# Reading a Bacterial Lipoprotein Surface, One Swap at a Time

A phenylalanine sits right beside an aspartate on this target: a broad greasy ring next to a negative charge. Any binder that lands here has to satisfy both. The target is a bacterial lipoprotein, or possibly one domain of it, and the binder is a nanobody, which reaches its target mainly through three loops called CDR1, CDR2 and CDR3.

Target sequence: MVQGVTLRAIQLAMDDFLPWNTHPPRDADDSQKCLYQRESYDVFTSPGPEGVMFVSVIPNPERCDLGGPPILDVSATYAIDVRGWRILAVRQ

Starting nanobody: QVQLQESGGGLVQPGGSLRLSCAASGTVFRITRMGWYRQAPGKERELVASINIVGFINYAESVEGRFTISRDNVKNTLYLQMNSLKPEDTAMYYCRDIIEDSWGQGTQVTVSS

Computed backbone of the complex, before any changes:
Amino acid sequence: MVQGVTLRAIQLAMDDFLPWNTHPPRDADDSQKCLYQRESYDVFTSPGPEGVMFVSVIPNPERCDLGGPPILDVSATYAIDVRGWRILAVRQ
Amino acid sequence: QVQLQESGGGLVQPGGSLRLSCAASGTVFRITRMGWYRQAPGKERELVASINIVGFINYAESVEGRFTISRDNVKNTLYLQMNSLKPEDTAMYYCRDIIEDSWGQGTQVTVSS
Repeated sequence: MVQGVTLRAIQLAMDDFLPWNTHPPRDADDSQKCLYQRESYDVFTSPGPEGVMFVSVIPNPERCDLGGPPILDVSATYAIDVRGWRILAVRQ
Repeated sequence: QVQLQESGGGLVQPGGSLRLSCAASGTVFRITRMGWYRQAPGKERELVASINIVGFINYAESVEGRFTISRDNVKNTLYLQMNSLKPEDTAMYYCRDIIEDSWGQGTQVTVSS
């Protein structure tokens, strides 16, 4: 079960990480094209300081054949303000 | 505090090219979502191109295929390569750290014969 607050925090993070109108470069190979699909990622949440939720977006190695760059190059963790609904910070 | 300084603007003929640079500096620098915006006289400021922390890029339809955003994380510099310039690209161009909501002071691009 995903609570509505958590769902909204995930949506805010994913809208920055991989907006719906994002498409791969013209010369992308199949592994790179896979990384431009939202379903290729697992999303993890954890509590932060008061009023903050952490949202981590990490590629799922079973969904993309990653013969290319290391997975850590395409992951991010967002700090989400769940009172004002904005991104406070993002890190790899 | 992130400080942003644009450079590379100028006067160019239609069909020409320019490369804009945005140097980022400050006490603490964090990789965030960065973007180029432009504002033509009498118009609202509009997003031209953005790049996120992992390098995913979005372009305005009016510039896609002609402009290329890129980033050098070692030099903390954001670039905008502008090819096939048209008079309607004439504007003040701004670099922005979208998460911190920090703006540079802008660099003028003028496309005129």

Residues are numbered sequentially along each chain, not by an antibody scheme. The structures are modelled, and every verdict on binding is likewise a computed prediction, not a measurement.

The pair described above is Asp16 and Phe17. Around them lie target Leu18, Leu35, Tyr36 and Val74, a polar stretch at Thr22 and His23, and an edge strand that includes Ile87 and Val90. In the starting model, binder Arg33 in CDR1 pairs with Asp16, while CDR2 covers Phe17 and its neighbors. Each trial changes the best design so far, called the baseline.

## 1. I53P

Can proline stand in for isoleucine in CDR2? Binder Ile53 lies against target Val90, Arg91 and Gln92. The swap is predicted to be deleterious, so the baseline keeps Ile53. The model doesn't place Pro53 reliably, so its contacts are unknown. Proline's smaller side chain probably offers less greasy surface to Val90.

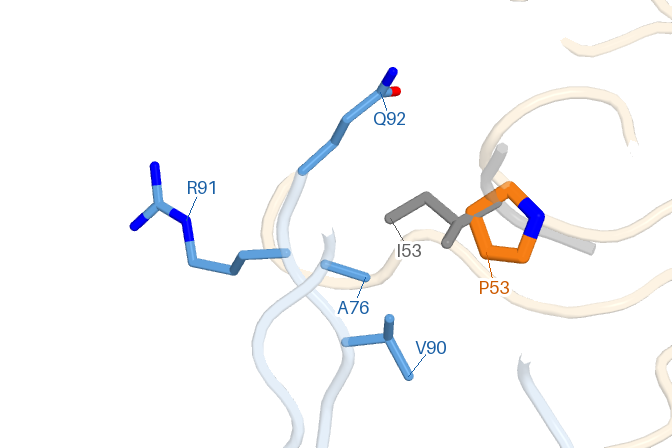
Close-up of I53P, with the old side chain in gray, the new one in orange and target residues Ala76, Val90, Arg91 and Gln92 in blue. These views use one predicted model apiece and draw its polar contacts as dashes; the text counts only contacts that most of the models share.

## 2. F56Y

What does one added hydroxyl do to an aromatic ring? Binder Phe56, in CDR2, packs against target Phe17, Leu18 and Tyr36. With tyrosine, the design underperforms the baseline in silico, and Phe56 stays. The pose of Tyr56 is uncertain. A likely reason is that the polar hydroxyl is poorly suited to a mostly greasy patch.

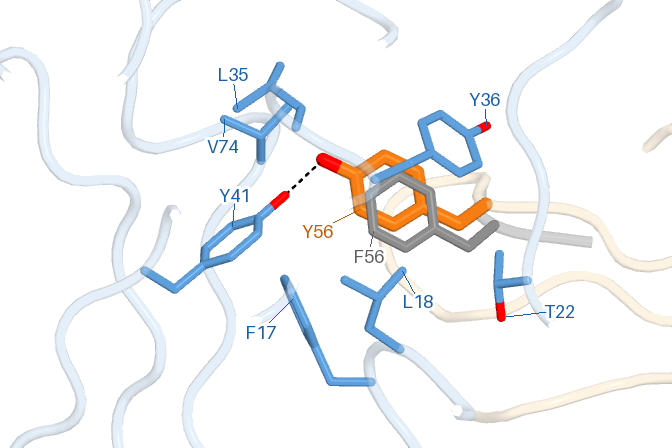
Close-up of F56Y beside target residues including Phe17, Leu18, Leu35 and Tyr36.

## 3. N52Y/V54I

Can CDR2 carry more bulk at two places? Binder Asn52 hydrogen-bonds to the backbone of target Phe17, and Val54 packs on Phe17 and Val74. The pair brings a predicted loss, and neither swap is kept. No dependable contacts can be read for the new side chains. Both are larger than the ones they replace, so crowding is plausible, but this trial can't say which swap matters more.

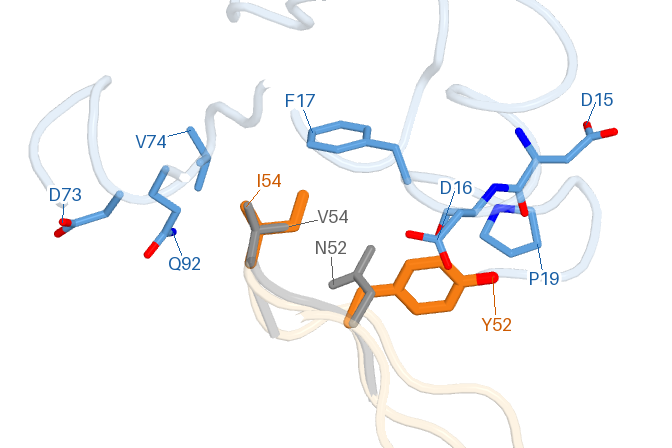
Close-up of N52Y and V54I laid onto the earlier design's pose, near target Asp16, Phe17 and Val74.

## 4. R33Y/V54K/I99F

What if all three contact regions change together? Binder Arg33 forms a salt bridge with target Asp16, hydrogen-bonds to its backbone and packs on Pro19. Val54 covers Phe17 and Val74, and Ile99 in CDR3 rests on Ile87. The triple swap is predicted to bind far worse, and the baseline stands. The new contacts can't be trusted. Tyrosine lacks arginine's positive charge, which may contribute, but the three effects are not separated.

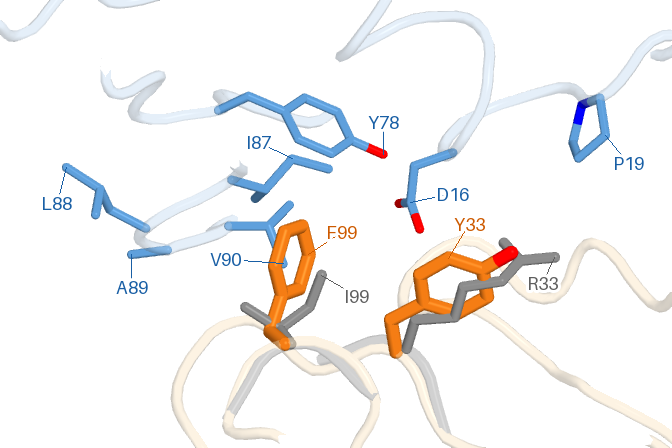
Close-up of R33Y and I99F laid onto the earlier design's pose, near target Asp16, Pro19, Ile87 and Val90.

## 5. T32V

Does CDR1 need a hydroxyl at position 32? Binder Thr32 packs on target Val90, and valine has a similar size without the polar group. The modelled interaction gets weaker, so Thr32 remains. Val32 has no well-defined placement. Size alone is an unlikely culprit, which points towards the missing hydroxyl, although the baseline contacts show no hydrogen bond from it.

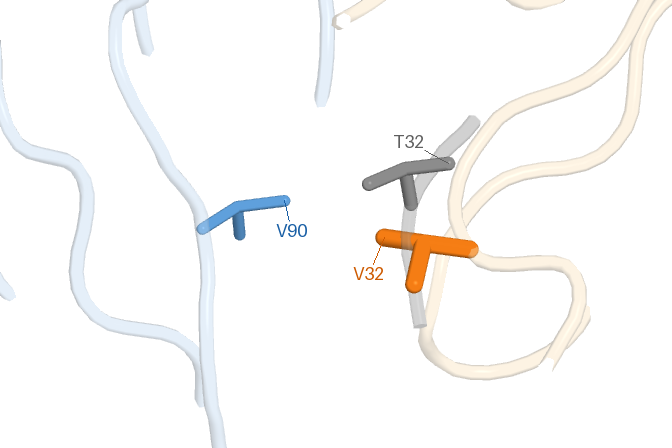
Close-up of T32V against target Val90.

## 6. R30T

Is the arginine at position 30 doing anything? This CDR1 residue has no steady contact with the target. Replacing it with threonine is predicted to be neutral, and the baseline keeps Arg30. Thr30 only grazes target Val90, while binder Asn58 picks up a hydrogen bond to the backbone of Asn21. A side chain with little contact to lose fits a result with little change.

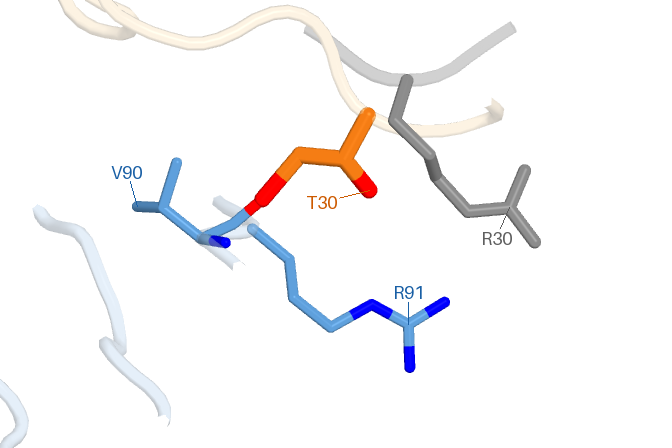
Close-up of R30T near target Val90 and Arg91.

## 7. V54I

What does the isoleucine at position 54 do by itself? Val54 still packs on target Phe17 and Val74, and the swap adds just one carbon. It is predicted to bind worse, and valine stays. The contacts of Ile54 are not resolved. The space here may be too tight for the extra bulk. The result also shows that V54I alone is enough for a loss, though Tyr52's share in the earlier pair remains unknown.

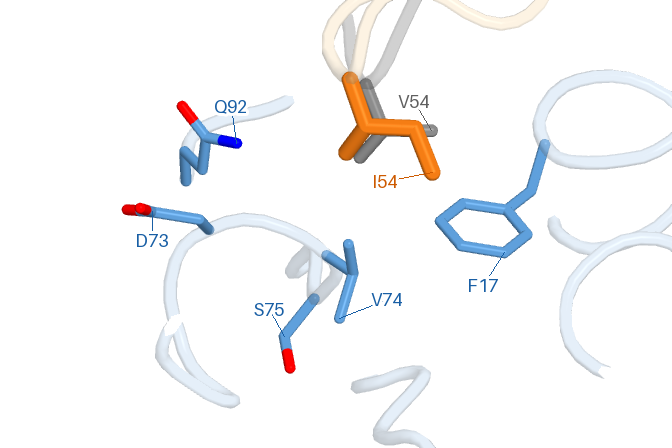
Close-up of V54I among target residues Phe17, Asp73, Val74, Ser75 and Gln92.

## 8. R33K/F56Y/N58S

Can three milder replacements work together? Binder Arg33 holds target Asp16, Phe56 covers Phe17, Leu18 and Tyr36, and CDR2 residue Asn58 hydrogen-bonds to Thr22. The combination underperforms in silico and is not carried forward. None of the three new side chains has a reliable pose. F56Y already brought a predicted loss alone, so this trial can't show whether lysine or serine adds to it.

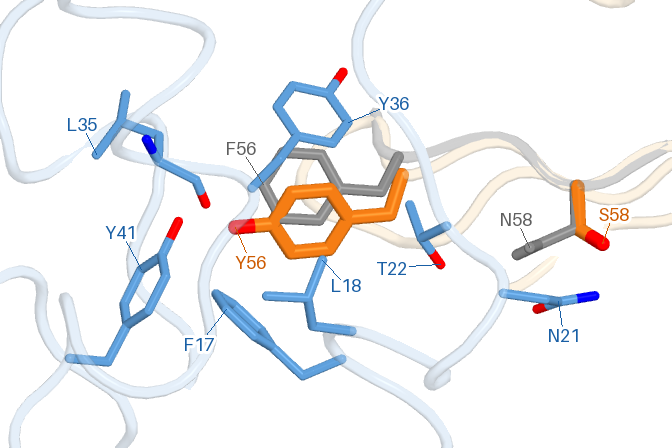
Close-up of F56Y and N58S laid onto the earlier design's pose, near target Phe17, Leu18, Thr22 and Tyr36.

## 9. R33K/V54Q

Is a positive charge at position 33 enough if position 54 turns polar? Arg33 reaches target Asp16 and Pro19, while Val54 packs on Phe17 and Val74. The result is a predicted loss, and both original residues stay. The model leaves the new contacts unsettled. Glutamine is larger and more polar than valine, a doubtful match for Phe17 and Val74, but lysine's part can't be separated.

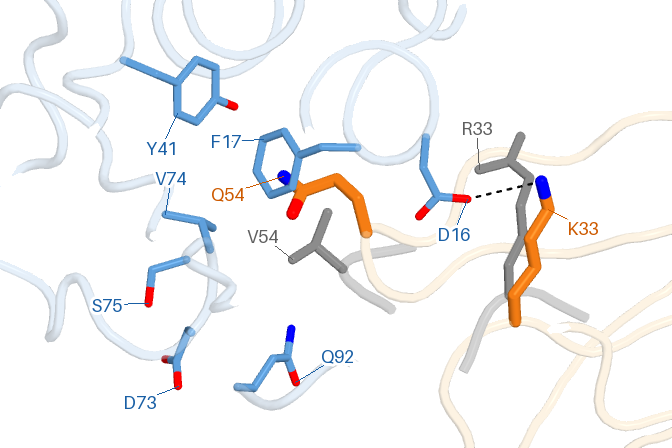
Close-up of R33K and V54Q near target Asp16, Phe17, Val74 and Gln92.

## 10. V54A

If a larger residue is a poor fit at position 54, is a smaller one better? Val54 touches target Phe17 and Val74, and alanine trims it back. This swap too is predicted to be deleterious, so the baseline is unchanged. Ala54 has no confident set of contacts. It probably covers less of the greasy surface. Together with V54I, this suggests that valine's size suits the spot.

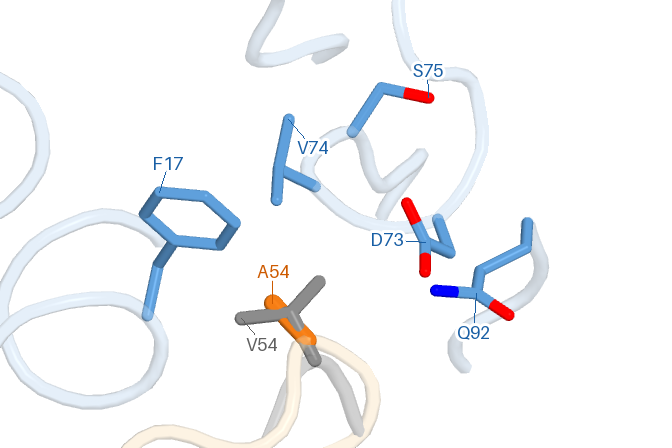
Close-up of V54A beside target Phe17, Asp73, Val74, Ser75 and Gln92.

## 11. T32S/I57A

Can two trimmed side chains help? Binder Thr32 packs on target Val90, and Ile57 in CDR2 only brushes Thr22. The pair outperforms the baseline in silico, so Ser32 and Ala57 are carried forward. Ser32 still packs on Val90, and Ala57 lightly meets Thr22 and His23. Serine keeps the hydroxyl that valine lacked, but the contacts hardly change and don't explain the gain, nor can it be assigned to either swap.

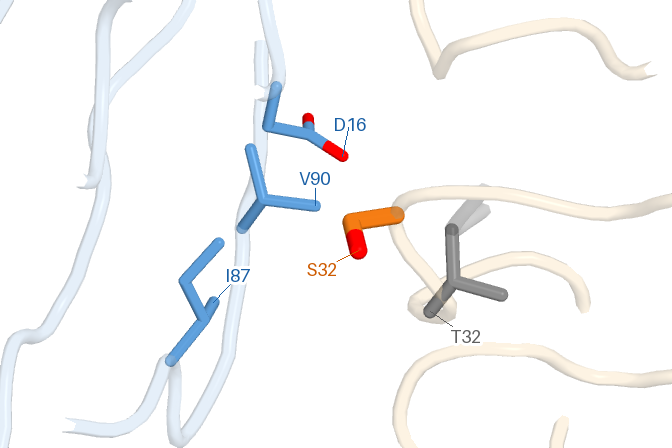
Close-up of T32S near target Asp16, Ile87 and Val90.

## 12. N58R

Would a long, charged side chain reach further from position 58? In the new baseline, Asn58 packs on target Thr22 and hydrogen-bonds to Thr22 and to both the side chain and backbone of Asn21. Arginine is predicted to bind worse, and Asn58 stays. Arg58 packs on Pro19 and Thr22, but the hydrogen bonds are gone. Losing that polar network is a likely cost.

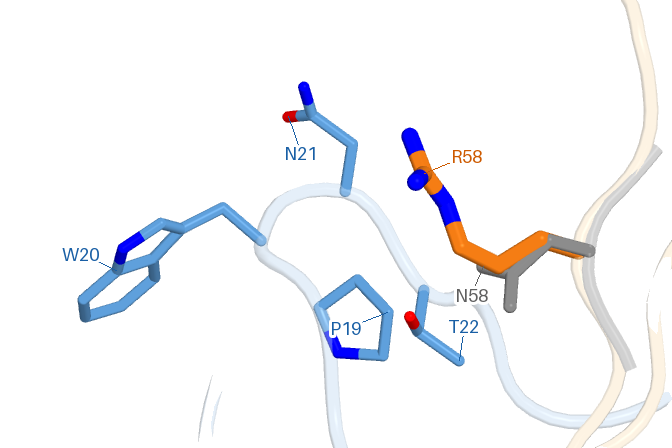
Close-up of N58R near target Pro19, Trp20, Asn21 and Thr22.

## 13. R30S/V54R/N58A

What happens when charge enters at position 54 while two other residues shrink? Arg30 grazes target Val90, Val54 packs on Phe17, Val74 and Gln92, and Asn58 bonds to Asn21 and Thr22. The triple swap brings a large predicted loss and is dropped. The new contacts are too uncertain to interpret. A bulky charged arginine seems ill-suited to valine's greasy setting, though the blame can't be divided.

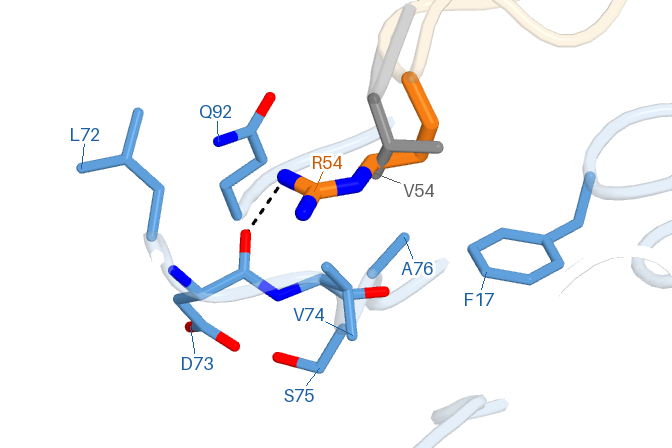
Close-up of V54R near target Phe17, Asp73, Val74 and Gln92.

## 14. Y59D

Can a residue matter without touching the target? Binder Tyr59, at the end of CDR2, makes no steady contact with it. Aspartate there is predicted to be deleterious, and Tyr59 stays. Asp59 makes no steady contact either, so the interface offers no explanation. The swap does exchange a large aromatic for a small negative charge, and any effect may be indirect.

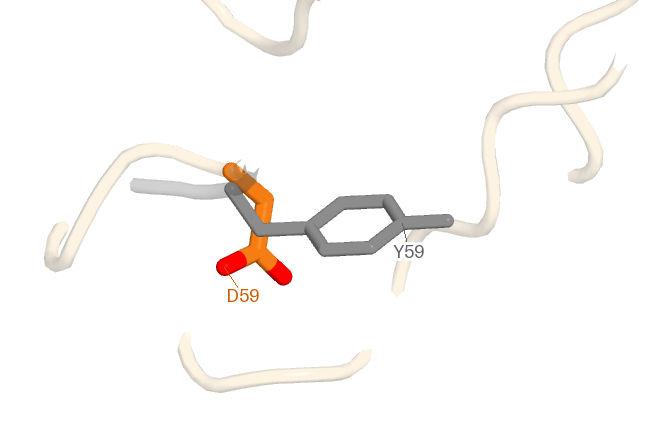
Close-up of Y59D, where no target residue is close enough to be drawn.

## 15. S32T/R33A

How does CDR1 fare without its arginine at position 33? Ser32 packs on target Val90. Arg33 forms a salt bridge with Asp16, hydrogen-bonds to its backbone and packs on Pro19. The modelled interaction gets weaker, so both baseline residues remain. Thr32 keeps the Val90 contact, but Ala33 barely reaches Asp16. Phe56 gains packing on Val74, and the backbone of Ala57 gains a hydrogen bond to Tyr36. The lost charge pairing probably outweighs these, with the effect of Thr32 unresolved.

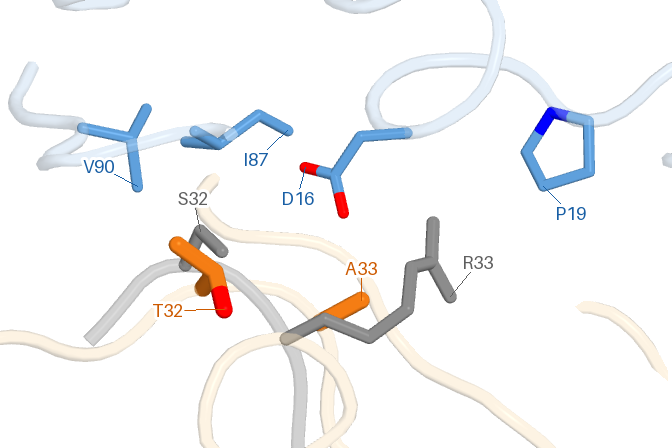
Close-up of S32T and R33A near target Asp16, Pro19, Ile87 and Val90.

## 16. N58G

What remains if position 58 has no side chain? Asn58 packs on target Thr22 and hydrogen-bonds to Thr22 and Asn21. With glycine there is a predicted loss, and asparagine stays. Gly58 has no steady contact with the target. The simplest reading is that the polar side chain was contributing something that bare backbone can't replace.

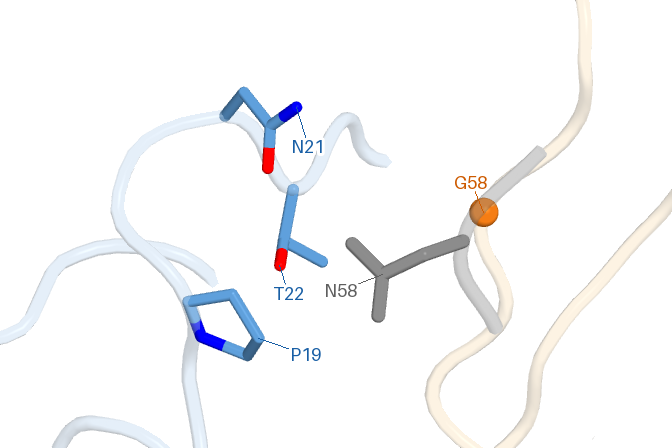
Close-up of N58G near target Pro19, Asn21 and Thr22.

## 17. F56L

Does the greasy patch need an aromatic ring at all? Phe56 packs on target Phe17, Leu18 and Tyr36, and leucine is smaller and flexible. The swap is predicted to bind far better, and Leu56 joins the baseline. It packs on Leu18, Leu35 and Tyr36. Elsewhere, Arg33 loses its salt bridge with Asp16 but gains a hydrogen bond to the backbone of Phe17, and Arg30 bonds to the backbone of Leu88 while sitting near the like-charged Arg86. A compact, nonpolar side chain may simply suit this patch better than a ring.

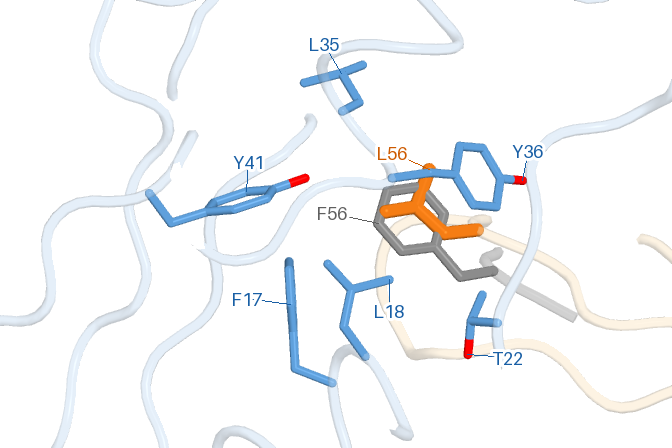
Close-up of F56L near target Phe17, Leu18, Leu35 and Tyr36.

## 18. R30T/N58D/I99A

Can three loops be adjusted at once? Arg30 hydrogen-bonds to the backbone of target Leu88 but lies near Arg86. Asn58 now only packs on Thr22, and Ile99 packs on Asp16 and Ile87. The trio brings a predicted gain and becomes the baseline. Thr30 lightly touches Leu88 and Ala89, Asp58 keeps Thr22 and adds a hydrogen bond to His23, and Ala99 only skims Asp16 and Ile87. Ile53 no longer packs on Arg91. Relief of the like charges and the new His23 bond may both help, but no swap can claim the gain.

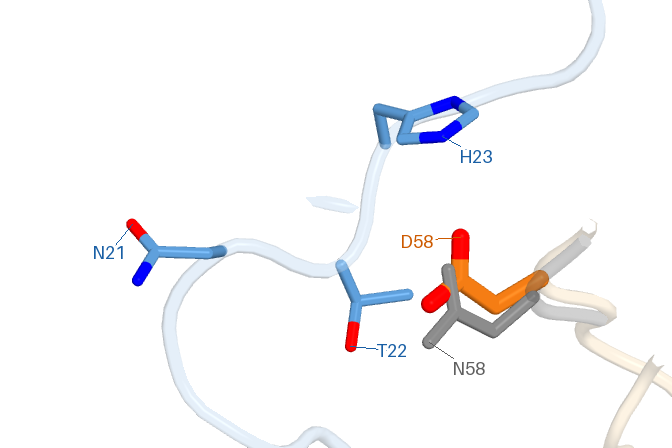
Close-up of N58D near target Asn21, Thr22 and His23.

## The best design

The overall best is the design from trial 18. It differs from the start by R30T/T32S/F56L/I57A/N58D/I99A and is predicted to bind far better.

Final nanobody: QVQLQESGGGLVQPGGSLRLSCAASGTVFTISRMGWYRQAPGKERELVASINIVGLADYAESVEGRFTISRDNVKNTLYLQMNSLKPEDTAMYYCRDIAEDSWGQGTQVTVSS

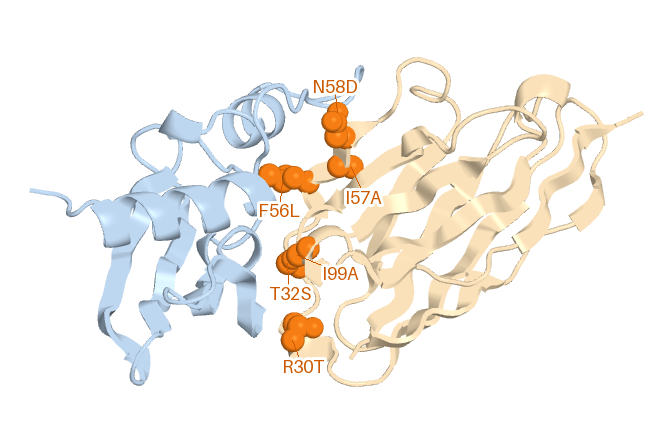
The whole final complex, with the target in pale blue, the binder in pale orange and the side chains that differ from the start as orange spheres.

## What this target wants from a binder

The predictions favor a nonpolar CDR2 center with closely matched sizes. At position 56, leucine is preferred to phenylalanine, and tyrosine does worse than phenylalanine. At position 54, valine is the best choice tried: alanine and isoleucine each lose alone, and every set containing a polar or charged replacement loses too. Isoleucine at 53 is favored over proline.

Around that center, the predictions favor polar contacts. Keep Arg33 near Asp16, remembering that its replacements were only tried alongside other swaps. Asn52, which bonds to the backbone of Phe17, is also worth keeping, with the same caution. Position 58 favors a short polar side chain facing Thr22 and His23. Arginine and glycine each lose there, while aspartate appears in a winning set.

At position 32, a small hydroxyl-bearing residue looks safer than valine. Position 30 tolerates threonine, and a large residue at 99 seems unnecessary, though alanine there was never tested alone. Finally, leave Tyr59 in place: contact with the target is not the only thing that counts.